# Substitutions in a minibinder against a DUF86 domain-containing protein

The target was a DUF86 domain-containing protein from Cyanophyceae.

Target sequence: MTKRSLLEYLDDILETIADIETFTDAVDFNQFQQNREKVLAVIKSIEILGEAVKKIPDEIREKHPQISWRSIAGMRDI

Starting binder sequence: SRRLRRRIRRLRRRIRREAERAVQSSSPNGNSFLLRIFSWLLKVLRILNIILPEVTADEGDEEDEEEDEEEEAELDAAEEAIEAAIAAIA

None of these binders was made or assayed; all structures and binding effects are computed predictions.

## The hydrophobic face and its acidic edge

The first design carried R36→Q, L41→A, L52→V and E54→S, all in binder helix 2. L41 had rested against target I17 and I20, and E54 had formed a salt bridge with target K63; the other two made only glancing contacts. The set was predicted to be neutral for binding, and the starting binder remained the incumbent. The salt bridge and most packing at position 41 disappeared, perhaps offset by new contacts such as Q36 against target M75.

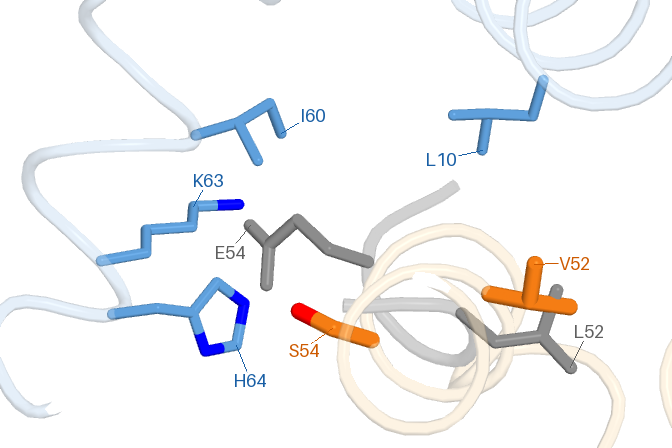
E54→S and L52→V near target L10, I60, K63 and H64, with old side chains gray, new ones orange and target residues blue. Throughout, dashed lines are the polar contacts of just the one model drawn; a bond that most other predictions lack is treated as absent in the text.

The second design combined R7→K and E18→Q in helix 1, I37→V in helix 2 and E72→N in helix 3. R7 had grazed the target, E18 had sat beside the like-charged target E21 and D25, I37 had touched target I46 and I78, and E72 had no stable contact. The modelled affinity came out higher, and this design became the incumbent. K7 formed salt bridges with target D11 and E15, while Q18 hydrogen-bonded to target E21 and T24. A better match to this acidic surface was the likely reason, although no substitution was isolated.

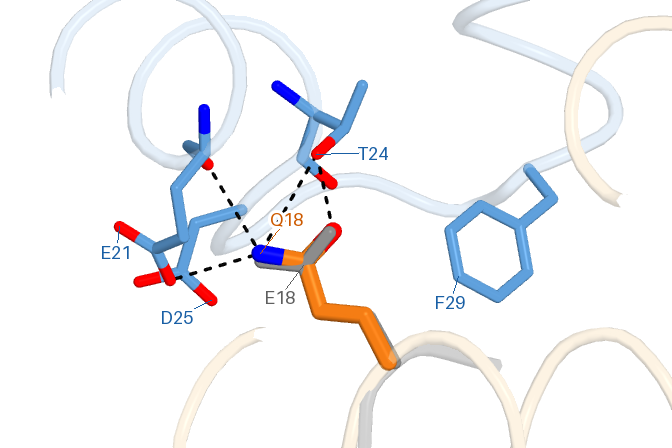
E18→Q beside target E21, T24, D25 and F29.

R3→M replaced a helix 1 residue paired with target D11, and V44→F a helix 2 residue lying against target I72. This binder was expected to bind about as tightly as the incumbent, which was retained. F44 reached target I13, I17, L49 and V53, but M3 made no lasting contact. Added packing may have balanced lost salt bridges.

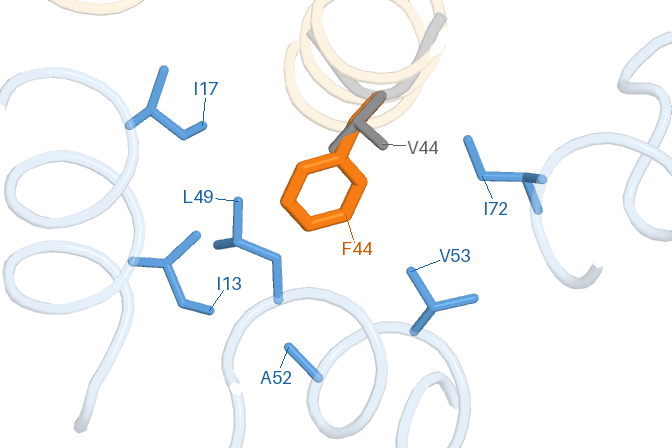
V44→F among target I13, I17, L49, V53 and I72.

In helix 2, F38→L and I47→A shortened side chains that had touched target T24 and F29, and target I67, W69 and I72, respectively. The computed affinity stayed about where it was, and neither was kept. L38 only skimmed target T24, while A47 still reached target I67 and W69, suggesting that neither site depended on bulk.

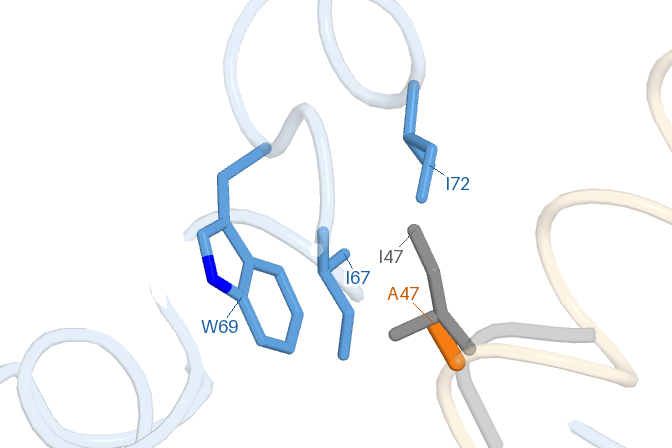
I47→A beside target I67, W69 and I72.

The next design paired R3→A with the loop substitution S27→Y. R3 had bridged to target D11, and S27 had hydrogen-bonded to target N30. In predicted binding, this was neither a gain nor a loss, so the incumbent stood. Neither new residue engaged the target, implying that both polar contacts were dispensable.

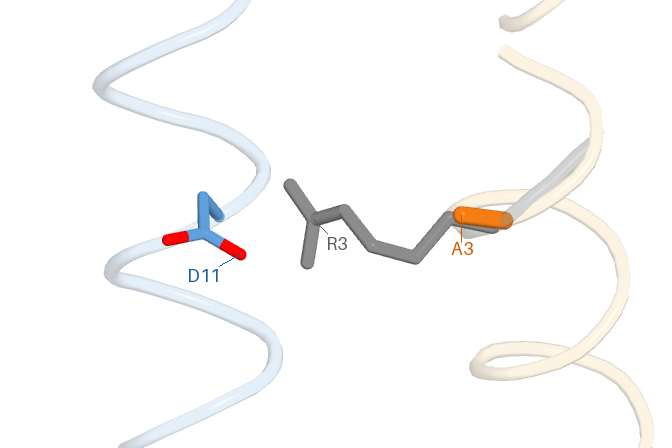
R3→A near target D11.

## Polar contacts around target H64 and D25

K43→V and E54→K altered helix 2, where K43 had brushed target S71 and I72 and E54 had hydrogen-bonded to target H64. The pair was predicted to be unfavorable for binding and was dropped. V43 met target I72, but K54 lost the hydrogen bond. A positive charge near target K63 may also have been costly.

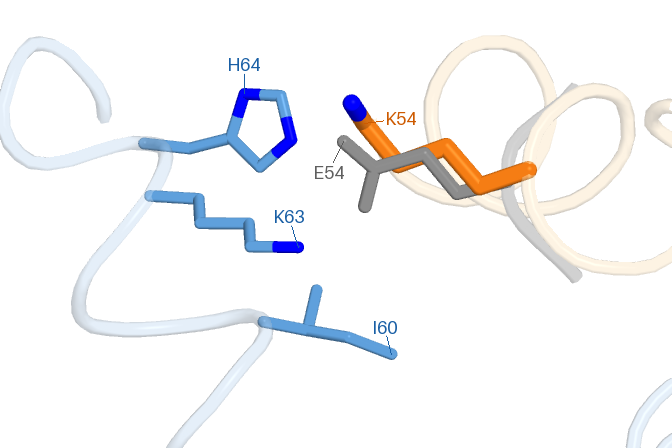
E54→K near target I60, K63 and H64.

E54→S then returned alongside I15→T in helix 1; the old residues had contacted target H64 and E21, respectively. These substitutions seemed to leave the modelled affinity where it was, and the incumbent stayed. T15 hydrogen-bonded to target E21, and S54 preserved the bond to target H64, so a small polar residue appeared adequate at position 54.

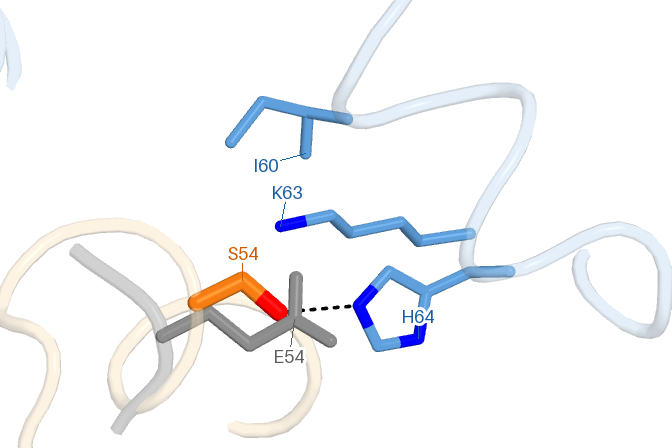
E54→S near target I60, K63 and H64.

Q18→V and R21→I made helix 1 more hydrophobic. Q18 had hydrogen-bonded to target E21 and T24, while R21 had paired with target D25 and leaned on target F29. The computed affinity fell, and the design was set aside. Both new side chains made only faint contact, and the loss probably reflected their inability to bond with this polar patch.

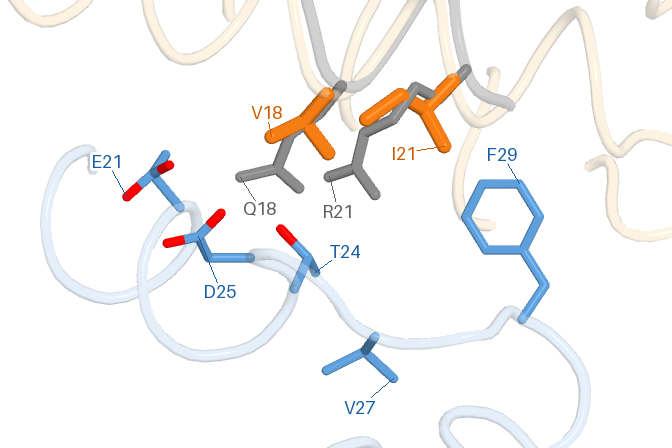
Q18→V and R21→I facing target E21, T24, D25, V27 and F29.

## The target F29 region and the length of helix 2

F33→I and V37→L lay early in helix 2. F33 had nestled against target V42, I43 and I78, and V37 against target I46 and I78. This binder was expected to bind less tightly and was not retained. I33 contacted target F29 instead, and L37 met target I20 and I46. Both had left target I78, a plausible cause that could not be assigned to either alone.

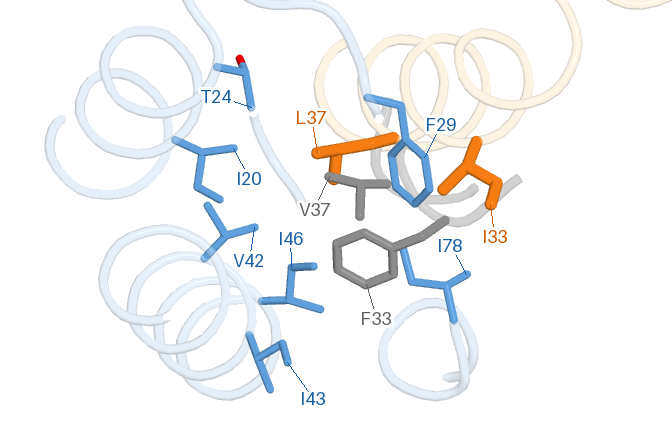
V37→L and F33→I among target I20, F29, V42, I43, I46 and I78.

Q18→Y and A22→F placed aromatic rings in helix 1, where Q18 had bonded to target E21 and T24 and A22 had touched target F29. Predicted binding took a step backward, leaving the incumbent in place. Y18 hydrogen-bonded to target D25 but lost the glutamine's bonds, and F22 found no additional partner. The rings may have fitted this edge poorly.

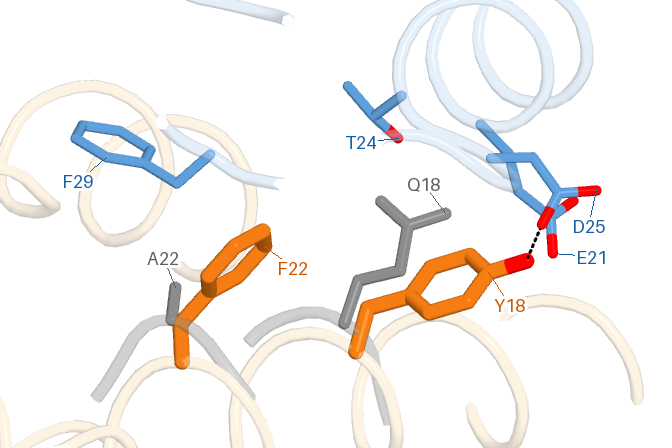
Q18→Y and A22→F beside target E21, T24, D25 and F29.

A22→L and V44→I enlarged residues that had contacted target F29 and I72, respectively. The pair was predicted to be favorable for binding and was carried into a new incumbent. I44 retained target I72 and added I17, L49 and V53, while L22 lay against target D28. Fuller occupation of the hydrophobic pocket was one possible reason. However, F44 had reached similar residues without a net gain, so side-chain shape or the accompanying substitutions probably mattered too.

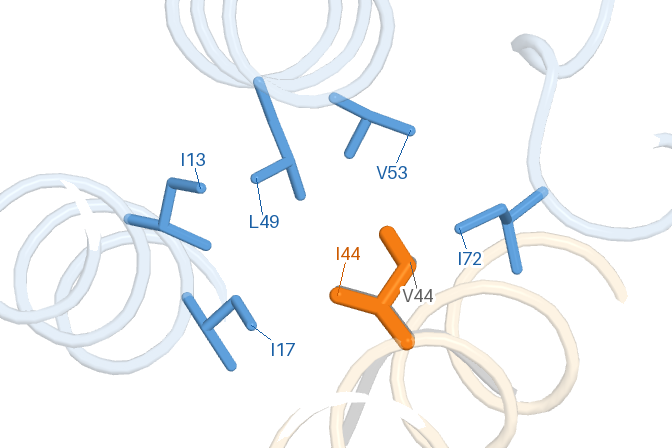
V44→I among target I13, I17, L49, V53 and I72.

The following design carried L4→Y and R14→H in helix 1 with R36→F and E54→L in helix 2. L4 had touched target D11 and L14, R14 had bridged to target E21 and D25, R36 had grazed target M75, and E54 had engaged target K63 and H64. The modelled affinity came out lower, and none was kept. Y4 met target L7 and L10, F36 target M75, and L54 target I60, while H14 hydrogen-bonded to target D25. These contacts apparently failed to repay the salt bridges lost at positions 14 and 54.

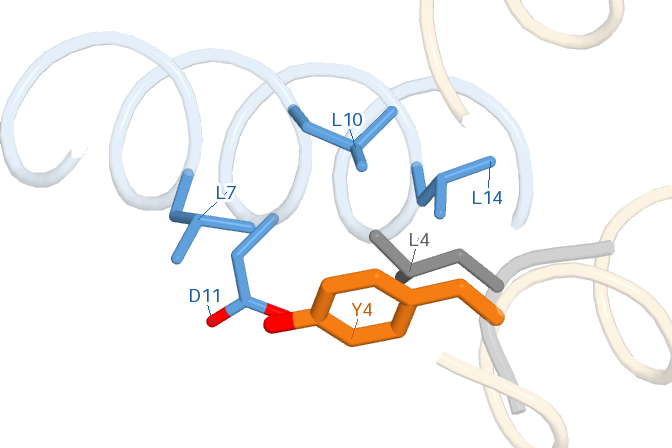
L4→Y near target L7, L10, D11 and L14.

I47→A and L52→V, previously in separate designs, were next combined in helix 2. I47 had contacted target I67, W69 and I72, whereas L52 had scarcely reached target L10. This binder was expected to bind more tightly and became the incumbent. A47 kept only target I67, and V52 remained marginal. Binder I50 and I51 gained target H64 and I67, respectively, hinting that the helix had resettled, but the contacts did not clearly explain the gain.

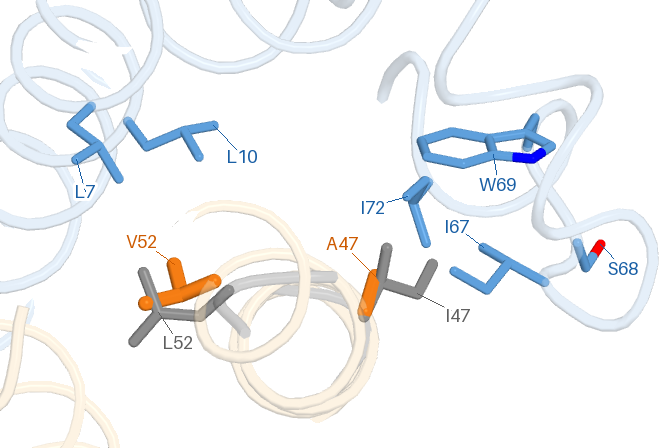
I47→A and L52→V with target L7, L10, I67, W69 and I72.

## The interface rim and outer surface

R14→K and R21→K preserved the charge of helix 1. R14 had formed salt bridges with target E21 and D25; R21 had touched target A26 and hydrogen-bonded to the backbone of target V27. With the lysines, the computed affinity fell, so the arginines stayed. K14 rested on target E21 without either bridge, and K21 had no stable partner. Arginine's reach and multiple hydrogen-bond donors may have mattered beyond its charge.

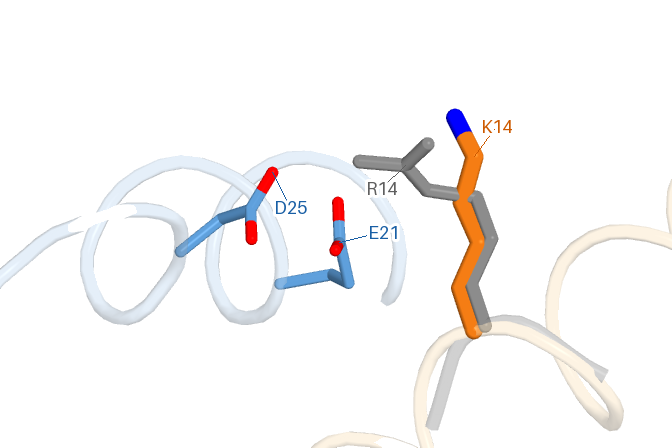
R14→K facing target E21 and D25.

L42→N in helix 2 and A78→E in helix 3 replaced residues without persistent target contacts. In predicted binding, the design was a step backward and was discarded. Neither new residue engaged the target, and the contacts offered no explanation. The polar replacements might have destabilized the binder itself, particularly as asparagine is a poor helix former.

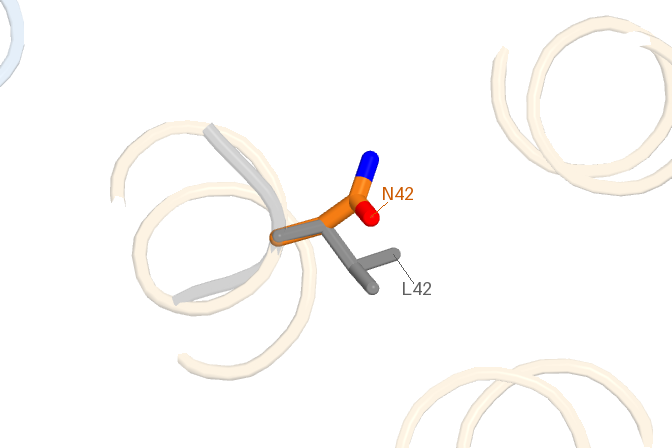
L42→N, with no target residue near enough to be drawn.

E54→D was paired with A90→Q at the binder's C terminus. E54 had formed a salt bridge with target K63 and a hydrogen bond with target H64, while A90 had no regular partner. The pair was predicted to be favorable for binding and entered the incumbent. D54 held target H64 without the salt bridge, and Q90 stayed unengaged. The shorter acid may have suited the site, but no new contact accounted for the gain.

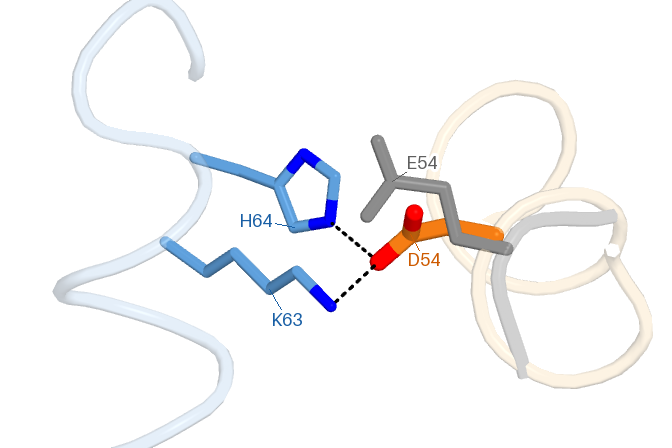
E54→D beside target K63 and H64.

R21→W replaced a helix 1 residue contacting target A26 and V27, and F33→Y a helix 2 residue contacting target F29, F32 and I78. The modelled affinity seemed to remain where it was, and the incumbent was retained. W21 spread across target A26, V27 and D28, while Y33 kept the same partners. Broader packing may have compensated for lost hydrogen bonds.

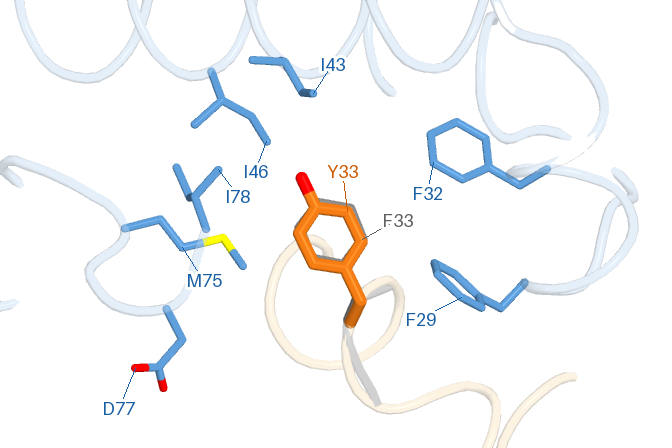
F33→Y among target F29, F32, I43, I46, M75 and I78.

## The complete interface

The best design carried R7→K, E18→Q, A22→L, I37→V, V44→I, I47→A, L52→V, E54→D, E72→N and A90→Q. It was predicted to bind far better than the starting binder, and its interface was modelled with confidence.

Final binder sequence: SRRLRRKIRRLRRRIRRQAERLVQSSSPNGNSFLLRVFSWLLKILRALNIIVPDVTADEGDEEDEEEDEEENAELDAAEEAIEAAIAAIQ

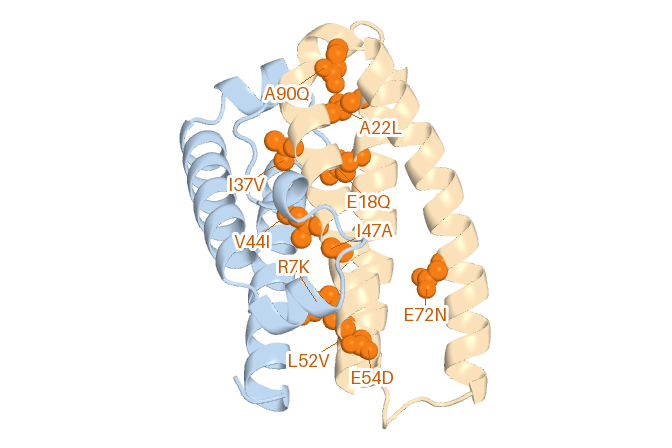
The final complex, with the target pale blue, the binder pale orange and side chains that differ from the start as orange spheres.

The predictions favored a hydrophobic face on binder helix 2. W40 lay against target I46, L49, I72 and M75 and hydrogen-bonded to the target I72 backbone, although it was never varied. Around it, the favored pattern was an aromatic ring at 33 against target F29, F32 and I78, valine at 37, and isoleucine at 44 in the pocket of target I17, L49, V53 and I72. Alanine sufficed at 47. Position 54 suited a hydrogen-bond partner for target H64, with aspartate in the best design and serine tolerated.

On helix 1, binder I8 and L11 covered target L14, and the predictions favored basic or neutral polar residues facing the target's acids: lysine at 7, arginine at 14 and glutamine at 18. Position 21 accepted arginine or tryptophan. The predictions disfavored designs with valine or tyrosine at 18, histidine or lysine at 14, isoleucine or lysine at 21, or lysine or leucine at 54, as well as the pairs F33→I with V37→L and L42→N with A78→E. Because every design changed several residues, these preferences remained inferences from combinations.